The target is chorismate lyase from Streptomyces, possibly a single domain of it: MLVCADGSTTVLLDALIGEPVSVQVDHQRRVPAARIRHIGCHILGASPDALVIDRQSSILTSGKDVISVNRVVIAGRDSQKLIPPLEQPLGPYLKTAGFTLTREPIAVSRDIWPLDSAAPECVSKKYIINCGSAGRVYVHEMFNPGFVPLRRDGSSV
The binder is a 79-residue minibinder, and this starting design is the first parent: MSFLKDRLDPEELADILRFIRKQDPDAGVDFFKFLMFLQASNPADGRINPEKLEKILKKRSPKAFRLFEEFMRRVRRRQ
Every structure and every binding outcome here comes from computation; none was measured in a laboratory.

## Mutant 1

Q: Determine whether the p.Leu13Arg/p.Ala14Gly/p.Arg18Leu/p.Phe32Ile mutant is predicted to retain, exceed or fall short of the parent's binding.

A: It is predicted to fall far short, so the parent stays. The first three changes are on helix 1 and the last on helix 2. In the parent, binder Phe32 nestles among target Leu12, Leu13, Leu16, Phe143 and Val148, and binder Arg18 lies against target Ala15. The mutant has no trustworthy modelled placement, so its new contacts can't be read. One possible factor is the charge that Arg13 brings close to greasy target Leu12.

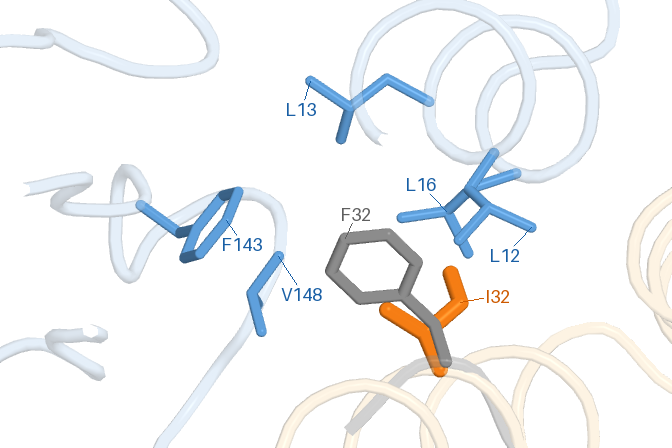
Close-up of p.Phe32Ile laid onto the parent's pose, with the old side chain gray, the new one orange and target Leu12, Leu13, Leu16, Phe143 and Val148 blue. Dashes in these pictures mark polar contacts in a single prediction; the text goes by what most predictions agree on, which may be fewer bonds.

## Mutant 2

Q: Is the p.Gln39Leu/p.Asn42Ile/p.Pro43Asp/p.Arg60Glu mutant predicted to bind worse than the parent?

A: Yes, far worse by prediction, and the parent stays. Binder Gln39, on helix 2, hydrogen-bonds to target Lys125 in the parent. Asn42 and Pro43, in the loop after it, only graze target Pro105 and Arg103, while Arg60 on helix 3 uses its backbone to bond target Arg151. The mutant's placement is again unreliable. Leucine's side chain can't hydrogen-bond to Lys125, which may contribute, but the four changes are not separated.

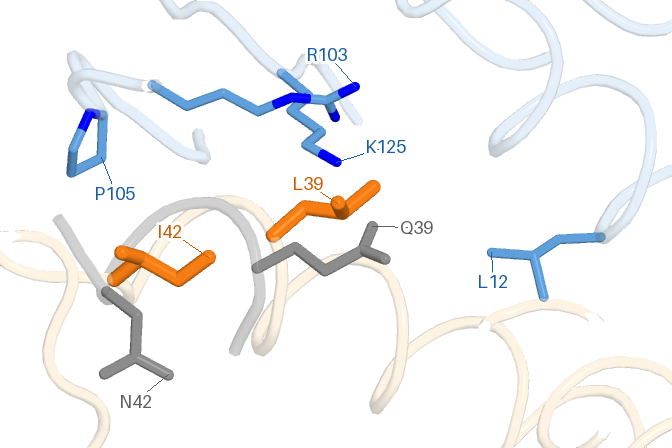
Close-up of p.Gln39Leu and p.Asn42Ile laid onto the parent's pose, with target Leu12, Arg103, Pro105 and Lys125.

## Mutant 3

Q: Explain how p.Glu11Tyr/p.Arg21Pro/p.Phe34Met/p.Arg60Gln is predicted to change binding to the target.

A: It is expected to erode it, so the parent stays. On helix 1, Tyr11 trades target Val11 for Val3, Cys4 and Ala5, and adds a hydrogen bond to the backbone of Cys4. Pro21 keeps target Leu16 but loses Gly18 and Arg21's hydrogen bond to the backbone of Ala15. Met34 keeps target Val157 and loses Arg151; Gln60 gains a hydrogen bond to Arg151. Proline has no polar side chain to replace arginine's bond, perhaps part of the cost.

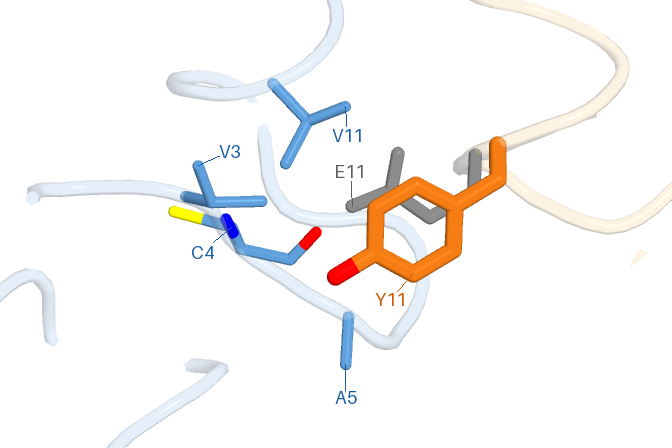
Close-up of p.Glu11Tyr with target Val3, Cys4, Ala5 and Val11.

## Mutant 4

Q: Determine whether the p.Asp9Asn/p.Pro10Val/p.Lys33Leu/p.Asp45Gly mutant is predicted to retain, exceed or fall short of the parent's binding.

A: It is predicted to exceed it, and with all four changes it becomes the new parent. Helix 1 residue Pro10 rests on target Ser8; Val10 rests on Val11 and Leu12 instead. On helix 2, Lys33 sits against target Val148, bonds the backbone of Pro149 and lies near the like charge of Arg151. Leu33 covers Val123, Val148 and Arg151. Losing a positive charge beside Arg151 plausibly helps. Positions 9 and 45 have no steady target contact before or after. The pose also shifts, so credit stays shared.

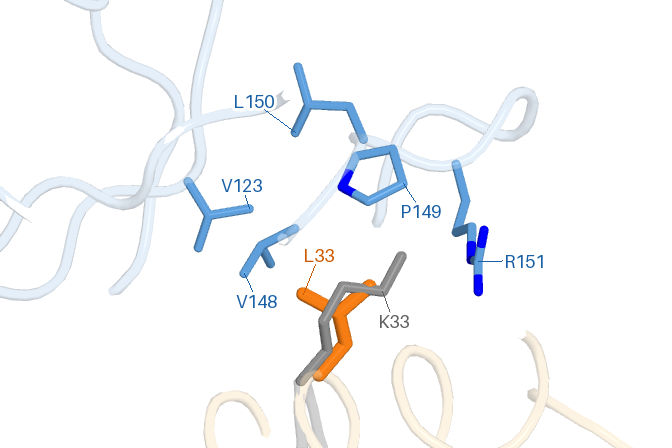
Close-up of p.Lys33Leu with target Val123, Val148, Pro149, Leu150 and Arg151.

## Mutant 5

Q: Is the p.Asp30Asn/p.Ala44Asn/p.Arg47Glu/p.Leu53Met mutant predicted to bind worse than the parent?

A: No, the two are predicted to be about equivalent, and the parent stays. Asp30, on helix 2, forms a salt bridge with target Arg151; uncharged Asn30 merely brushes it. Loop residue 44 loses a light touch on target Arg103, and Glu47 still only grazes the target, at Leu2 and Val3. On helix 3, Met53 gains a contact with target Met1. These contacts don't settle why the lost salt bridge shows no clear predicted cost.

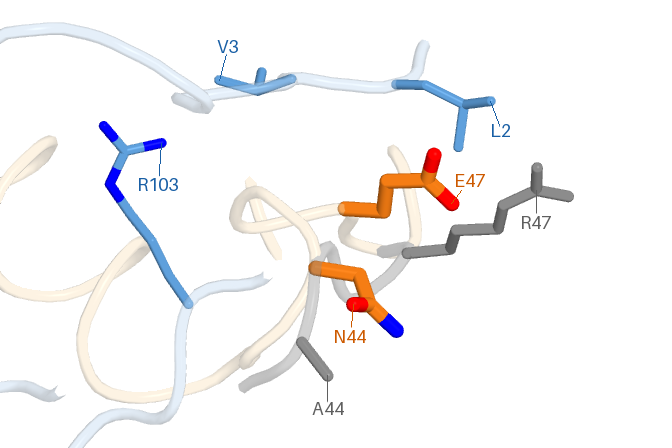
Close-up of p.Arg47Glu and p.Ala44Asn with target Leu2, Val3 and Arg103.

## Mutant 6

Q: Explain how p.Leu8Ser/p.Leu33Asp/p.Arg47Val/p.Ile48Trp is predicted to change binding to the target.

A: It is predicted to erode it badly; the parent stays. Asp33 keeps its contact with target Arg151 but gives up Val123 and Val148, both held by Leu33. The three loop changes leave only faint touches on target Leu2, where Leu8 and Ile48 had also brushed Val3. A charged side chain probably suits the greasy valines poorly, though the loop changes may matter too.

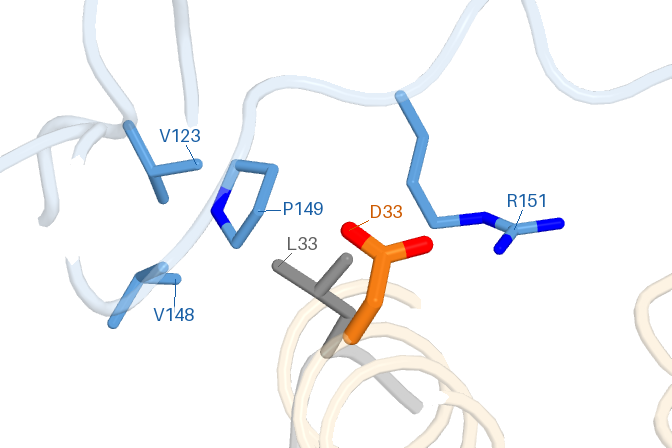
Close-up of p.Leu33Asp with target Val123, Val148, Pro149 and Arg151.

## Mutant 7

Q: Determine whether the p.Leu4Ala/p.Asp26Met/p.Phe32Leu/p.Arg47Glu mutant is predicted to retain, exceed or fall short of the parent's binding.

A: It is predicted to fall short, and the parent stays. Leu32 still meets target Leu12 and Val148 but loses Leu13, Leu16 and Phe143. Met26, at the start of helix 2, lies against target Pro149 and Arg151 in place of Asp26's backbone hydrogen bond to Arg151. Position 4 has no steady contact either way, and Glu47 loses a faint one. Leucine is smaller than phenylalanine and likely fills the greasy pocket less fully.

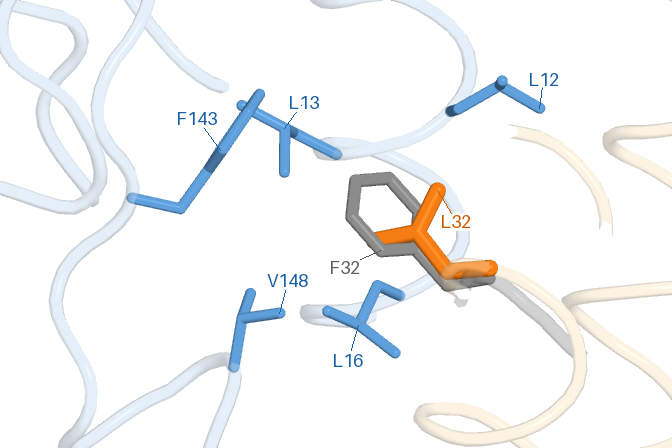
Close-up of p.Phe32Leu with target Leu12, Leu13, Leu16, Phe143 and Val148.

## Mutant 8

Q: Is the p.Arg7Phe/p.Leu13Phe/p.Asp30Asn/p.Leu35Thr mutant predicted to bind worse than the parent?

A: Yes, it is predicted to be worse, and the parent stays. On helix 2, Leu35 rests on target Leu12, while Thr35 has no steady contact. Asn30 swaps the salt bridge with target Arg151 for a hydrogen bond. Phe13 still only grazes Leu12, and position 7 stays clear of the target. Threonine, smaller and more polar than leucine, may be a poor partner for Leu12, but the set doesn't isolate it.

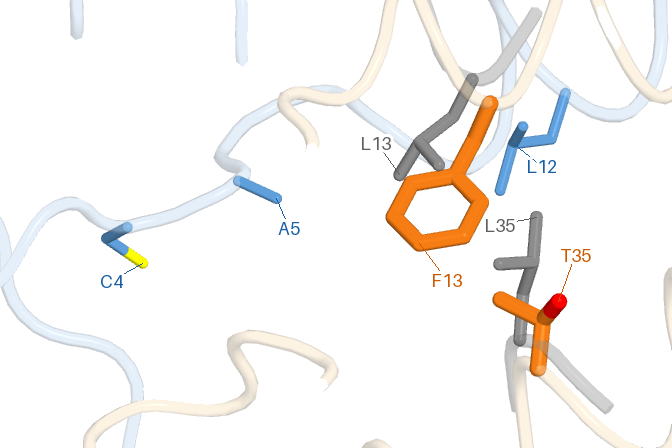
Close-up of p.Leu13Phe and p.Leu35Thr with target Cys4, Ala5 and Leu12.

## Mutant 9

Q: Explain how p.Leu35Ile/p.Met36Gln/p.Ala40Ser/p.Ala44Gly is predicted to change binding to the target.

A: It is predicted to boost it, and all four changes carry forward in a new parent. On helix 2, Ile35 keeps target Leu12 and Ser40 keeps Val108. Met36 had leaned on target Phe143; Gln36 instead hydrogen-bonds to Lys125, a polar match that may help. Gly44 drops a faint touch on Arg103. The pose shifts as well: binder Arg21 now bonds the backbone of target Leu16 rather than Ala15, and Leu33 loses Arg151. No single change can claim the gain.

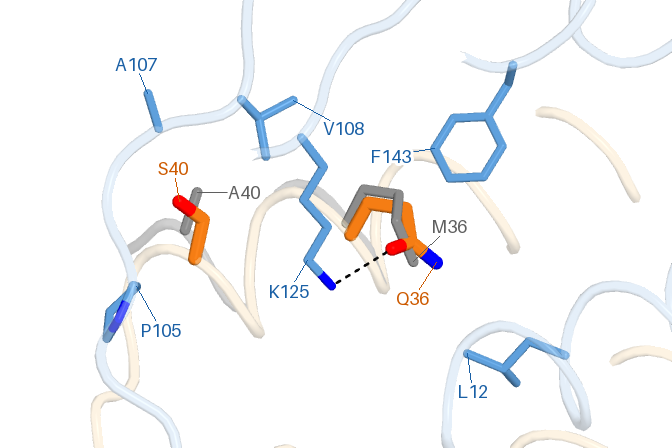
Close-up of p.Met36Gln and p.Ala40Ser with target Leu12, Pro105, Ala107, Val108, Lys125 and Phe143.

## Mutant 10

Q: Determine whether the p.Glu11Arg/p.Phe32Trp/p.Ile35Leu/p.Arg60Asn mutant is predicted to retain, exceed or fall short of the parent's binding.

A: It is predicted to fall short, so the parent stays. Trp32 keeps target Leu13, Leu16, Phe143 and Val148 but loses Leu12. Leu35 still covers Leu12, position 11 makes no steady contact, and position 60 only grazes the target. Elsewhere, Asp26's backbone bond to target Arg151 and Val29's contacts with Pro149 and Arg151 disappear. Tryptophan may be too large for a pocket that suits phenylalanine.

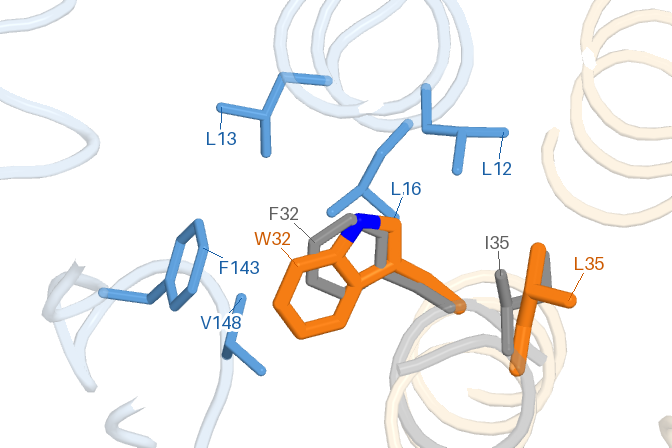
Close-up of p.Phe32Trp and p.Ile35Leu with target Leu12, Leu13, Leu16, Phe143 and Val148.

## Mutant 11

Q: Is the p.Leu13Glu/p.Leu17Tyr/p.Asp30Leu/p.Ser40Asp mutant predicted to bind worse than the parent?

A: Yes, far worse by prediction; the parent stays. In the parent, helix 1 residue Leu17 covers target Ala15 and Leu16, Asp30 pairs with Arg151, and Ser40 sits against Val108. The mutant's modelled placement can't be trusted, so the fate of these contacts is unknown. Asp40 would put a charge beside greasy Val108, one possible problem among four changes.

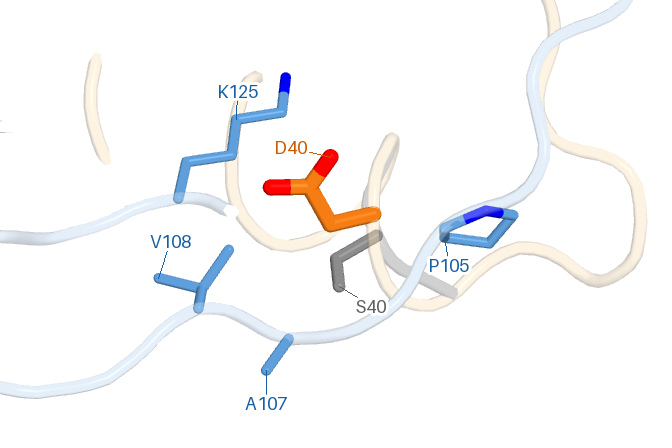
Close-up of p.Ser40Asp laid onto the parent's pose, with target Pro105, Ala107, Val108 and Lys125.

## Mutant 12

Q: Explain how p.Arg21Phe/p.Val29Ile/p.Gln36Glu/p.Gln39Tyr is predicted to change binding to the target.

A: It is predicted to erode it severely, and the parent stays. Phe21 keeps target Leu16 but loses Ile17, Gly18 and Arg21's hydrogen bonds to the backbone of Leu16 and Ile17. Ile29 gains Leu16 and loses Arg151. Glu36 forms a salt bridge with Lys125 and reaches Thr9, yet sits near the like charge of Glu141. Tyr39 gives up Lys125 for Ala5, Ser8 and Leu12. Phenylalanine can't replace arginine's polar bonds, a likely part of the loss.

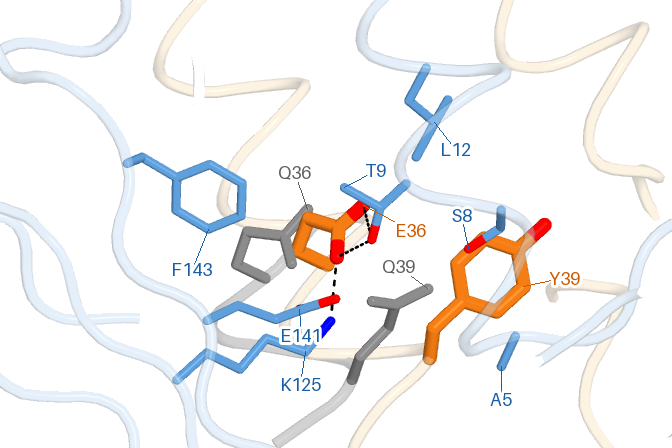
Close-up of p.Gln36Glu and p.Gln39Tyr with target Ala5, Ser8, Thr9, Leu12, Lys125, Glu141 and Phe143.

## Mutant 13

Q: Determine whether the p.Ala14Val/p.Leu17Ile/p.Arg21Ala/p.Gln39Tyr mutant is predicted to retain, exceed or fall short of the parent's binding.

A: It is predicted to fall far short; the parent stays. Val14 and Ile17 actually firm up or add greasy contacts, with target Val11 and Leu12 respectively. But Ala21 keeps only Leu16, Tyr39 swaps Lys125 for Cys4, and Val10 loses Val11 and Leu12. Alanine is too small and nonpolar to stand in for Arg21, which may explain some of the drop.

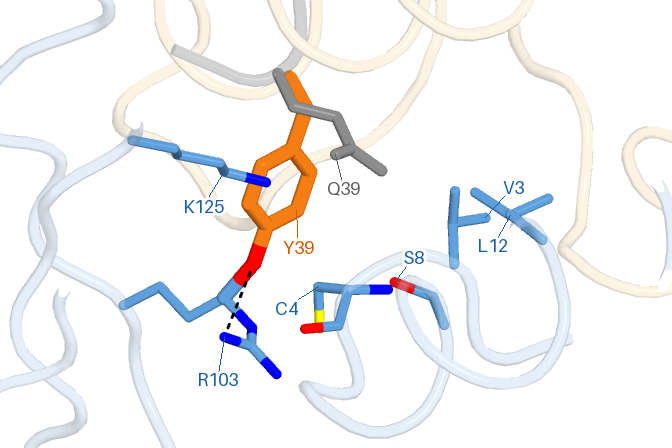
Close-up of p.Gln39Tyr with target Val3, Cys4, Ser8, Leu12, Arg103 and Lys125.

## Mutant 14

Q: Is the p.Leu13Gln/p.Gln36Leu/p.Pro43Lys/p.Gly45Asp mutant predicted to bind worse than the parent?

A: No, it is predicted to be about equivalent, and the parent stays. Leu36 exchanges the hydrogen bond to target Lys125 for contact with Phe143, a greasy match that may offset the loss. Positions 13, 43 and 45 only graze the target before and after. Elsewhere, Arg18's salt bridge with target Asp14 goes, while Phe34 and the backbone of Arg60 gain contact with Arg151.

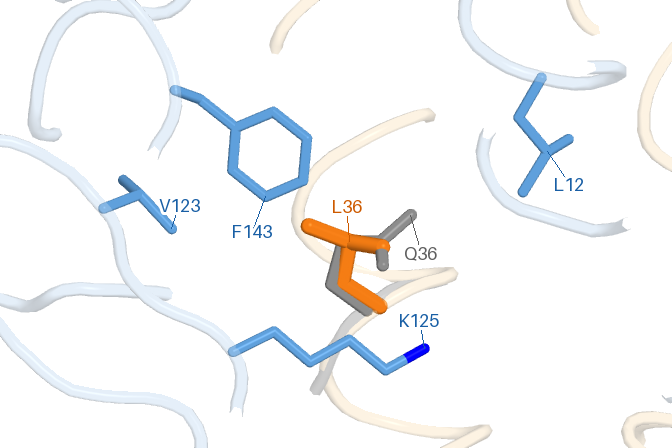
Close-up of p.Gln36Leu with target Leu12, Val123, Lys125 and Phe143.

## Mutant 15

Q: Explain how p.Glu11Pro/p.Leu13Phe/p.Ala14Leu/p.Ser40Leu is predicted to change binding to the target.

A: It is predicted to erode it heavily, so the parent stays, even though contacts are gained. Leu40 covers target Pro105, Ala107 and Val108; Leu14 covers Val11 and Leu12; Pro11 and Phe13 reach Leu2 and form backbone bonds with Val3. The pose shifts, however, and Val10 loses Val11 and Leu12 while Arg18 loses Asp14. The bulkier side chains may force that shift.

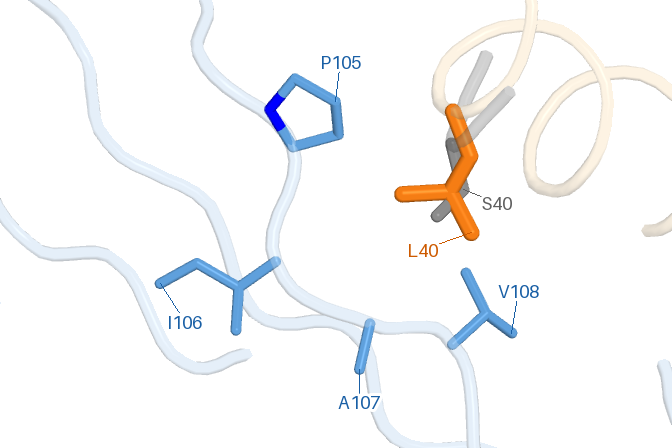
Close-up of p.Ser40Leu with target Pro105, Ile106, Ala107 and Val108.

## Mutant 16

Q: Determine whether the p.Val10Asn/p.Leu17Phe/p.Arg18Ala/p.Phe32Arg mutant is predicted to retain, exceed or fall short of the parent's binding.

A: It is predicted to fall far short, and the parent stays. In the parent, Val10 covers target Ser8, Val11 and Leu12, Arg18 pairs with Asp14, and Phe32 fills its greasy pocket. The mutant has no dependable placement to compare. Arg32 would bring a charge to that pocket, a plausible but unisolated cause.

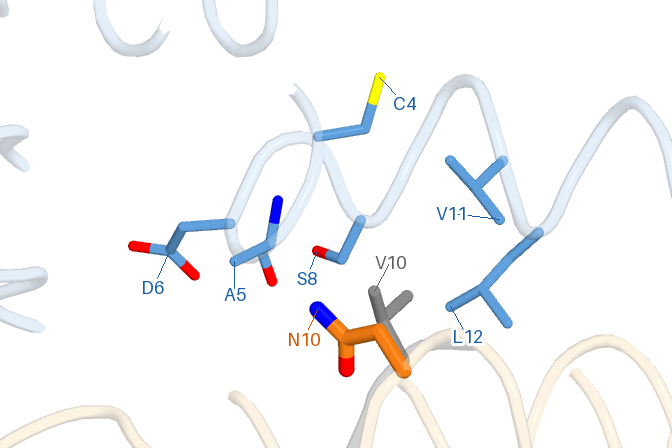
Close-up of p.Val10Asn laid onto the parent's pose, with target Cys4, Ala5, Asp6, Ser8, Val11 and Leu12.

## Mutant 17

Q: Is the p.Ala14Val/p.Arg18Trp/p.Asp30Glu/p.Gln36Val mutant predicted to bind worse than the parent?

A: Yes, it is predicted to be far worse, and the parent stays. Trp18 meets target Ala15 and Gly18 but loses the salt bridge with Asp14, since it carries no charge. Glu30 keeps its salt bridge with Arg151. Val36 touches Lys125 without the hydrogen bond, and Val14 gains Val11 and Leu12. Val29 also loses Pro149 and Arg151. The lost charge pair may contribute, but it can't be singled out.

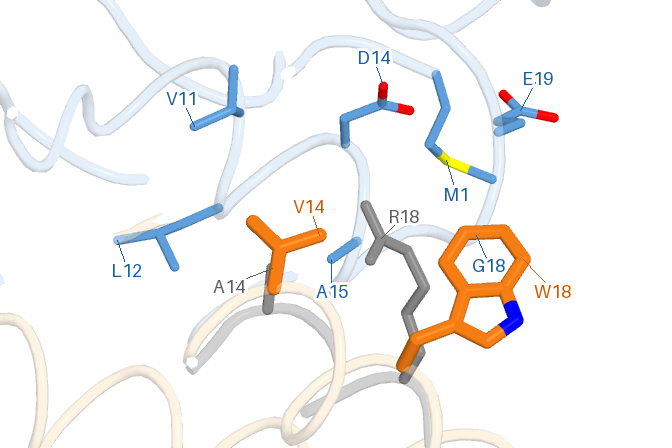
Close-up of p.Arg18Trp and p.Ala14Val with target Met1, Val11, Leu12, Asp14, Ala15, Gly18 and Glu19.

## The best design

The best predicted binder is mutant 9, which combines its own four changes with those of mutant 4: MSFLKDRLNVEELADILRFIRKQDPDAGVDFFLFIQFLQSSNPGGGRINPEKLEKILKKRSPKAFRLFEEFMRRVRRRQ

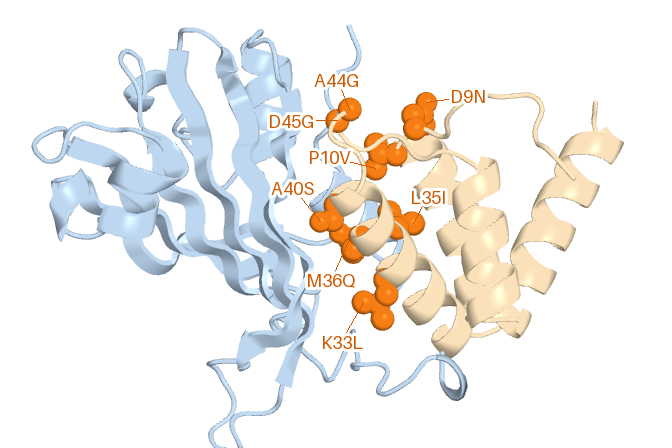
The whole final complex, with the target pale blue, the binder pale orange and the side chains that differ from the start shown as orange spheres.

## What this target wants from a binder

The predictions favor a greasy core on helix 2. Phenylalanine at 32 fills the pocket of target Leu12, Leu13, Leu16, Phe143 and Val148; isoleucine, leucine, tryptophan and arginine there all appear in weaker predicted mutants. Leucine at 33 suits Val123 and Val148, where aspartate appears in a much weaker one. Leucine or isoleucine at 35 covers Leu12, and valine at 10 on helix 1 supports the same region.

Around that core, polar groups have partners. Arg21 bonds the target's backbone near Leu16, and every replacement tried coincides with a predicted loss. Gln39 bonds Lys125, and leucine or tyrosine there coincides with large losses. Position 36 is more tolerant: glutamine and leucine appear in designs predicted to be about equal. Asp30 and Arg18 pair with target Arg151 and Asp14, but mutants 5 and 14 lose one pair each without a clear predicted cost, so neither looks strictly essential.

What to avoid, on these predictions, is charge against the greasy patches, positive charge crowding Arg151, and added bulk at 14 or 40, where extra contacts come with much weaker predicted binding. Since the changes always come in fours, these are leanings, not proofs for any single residue.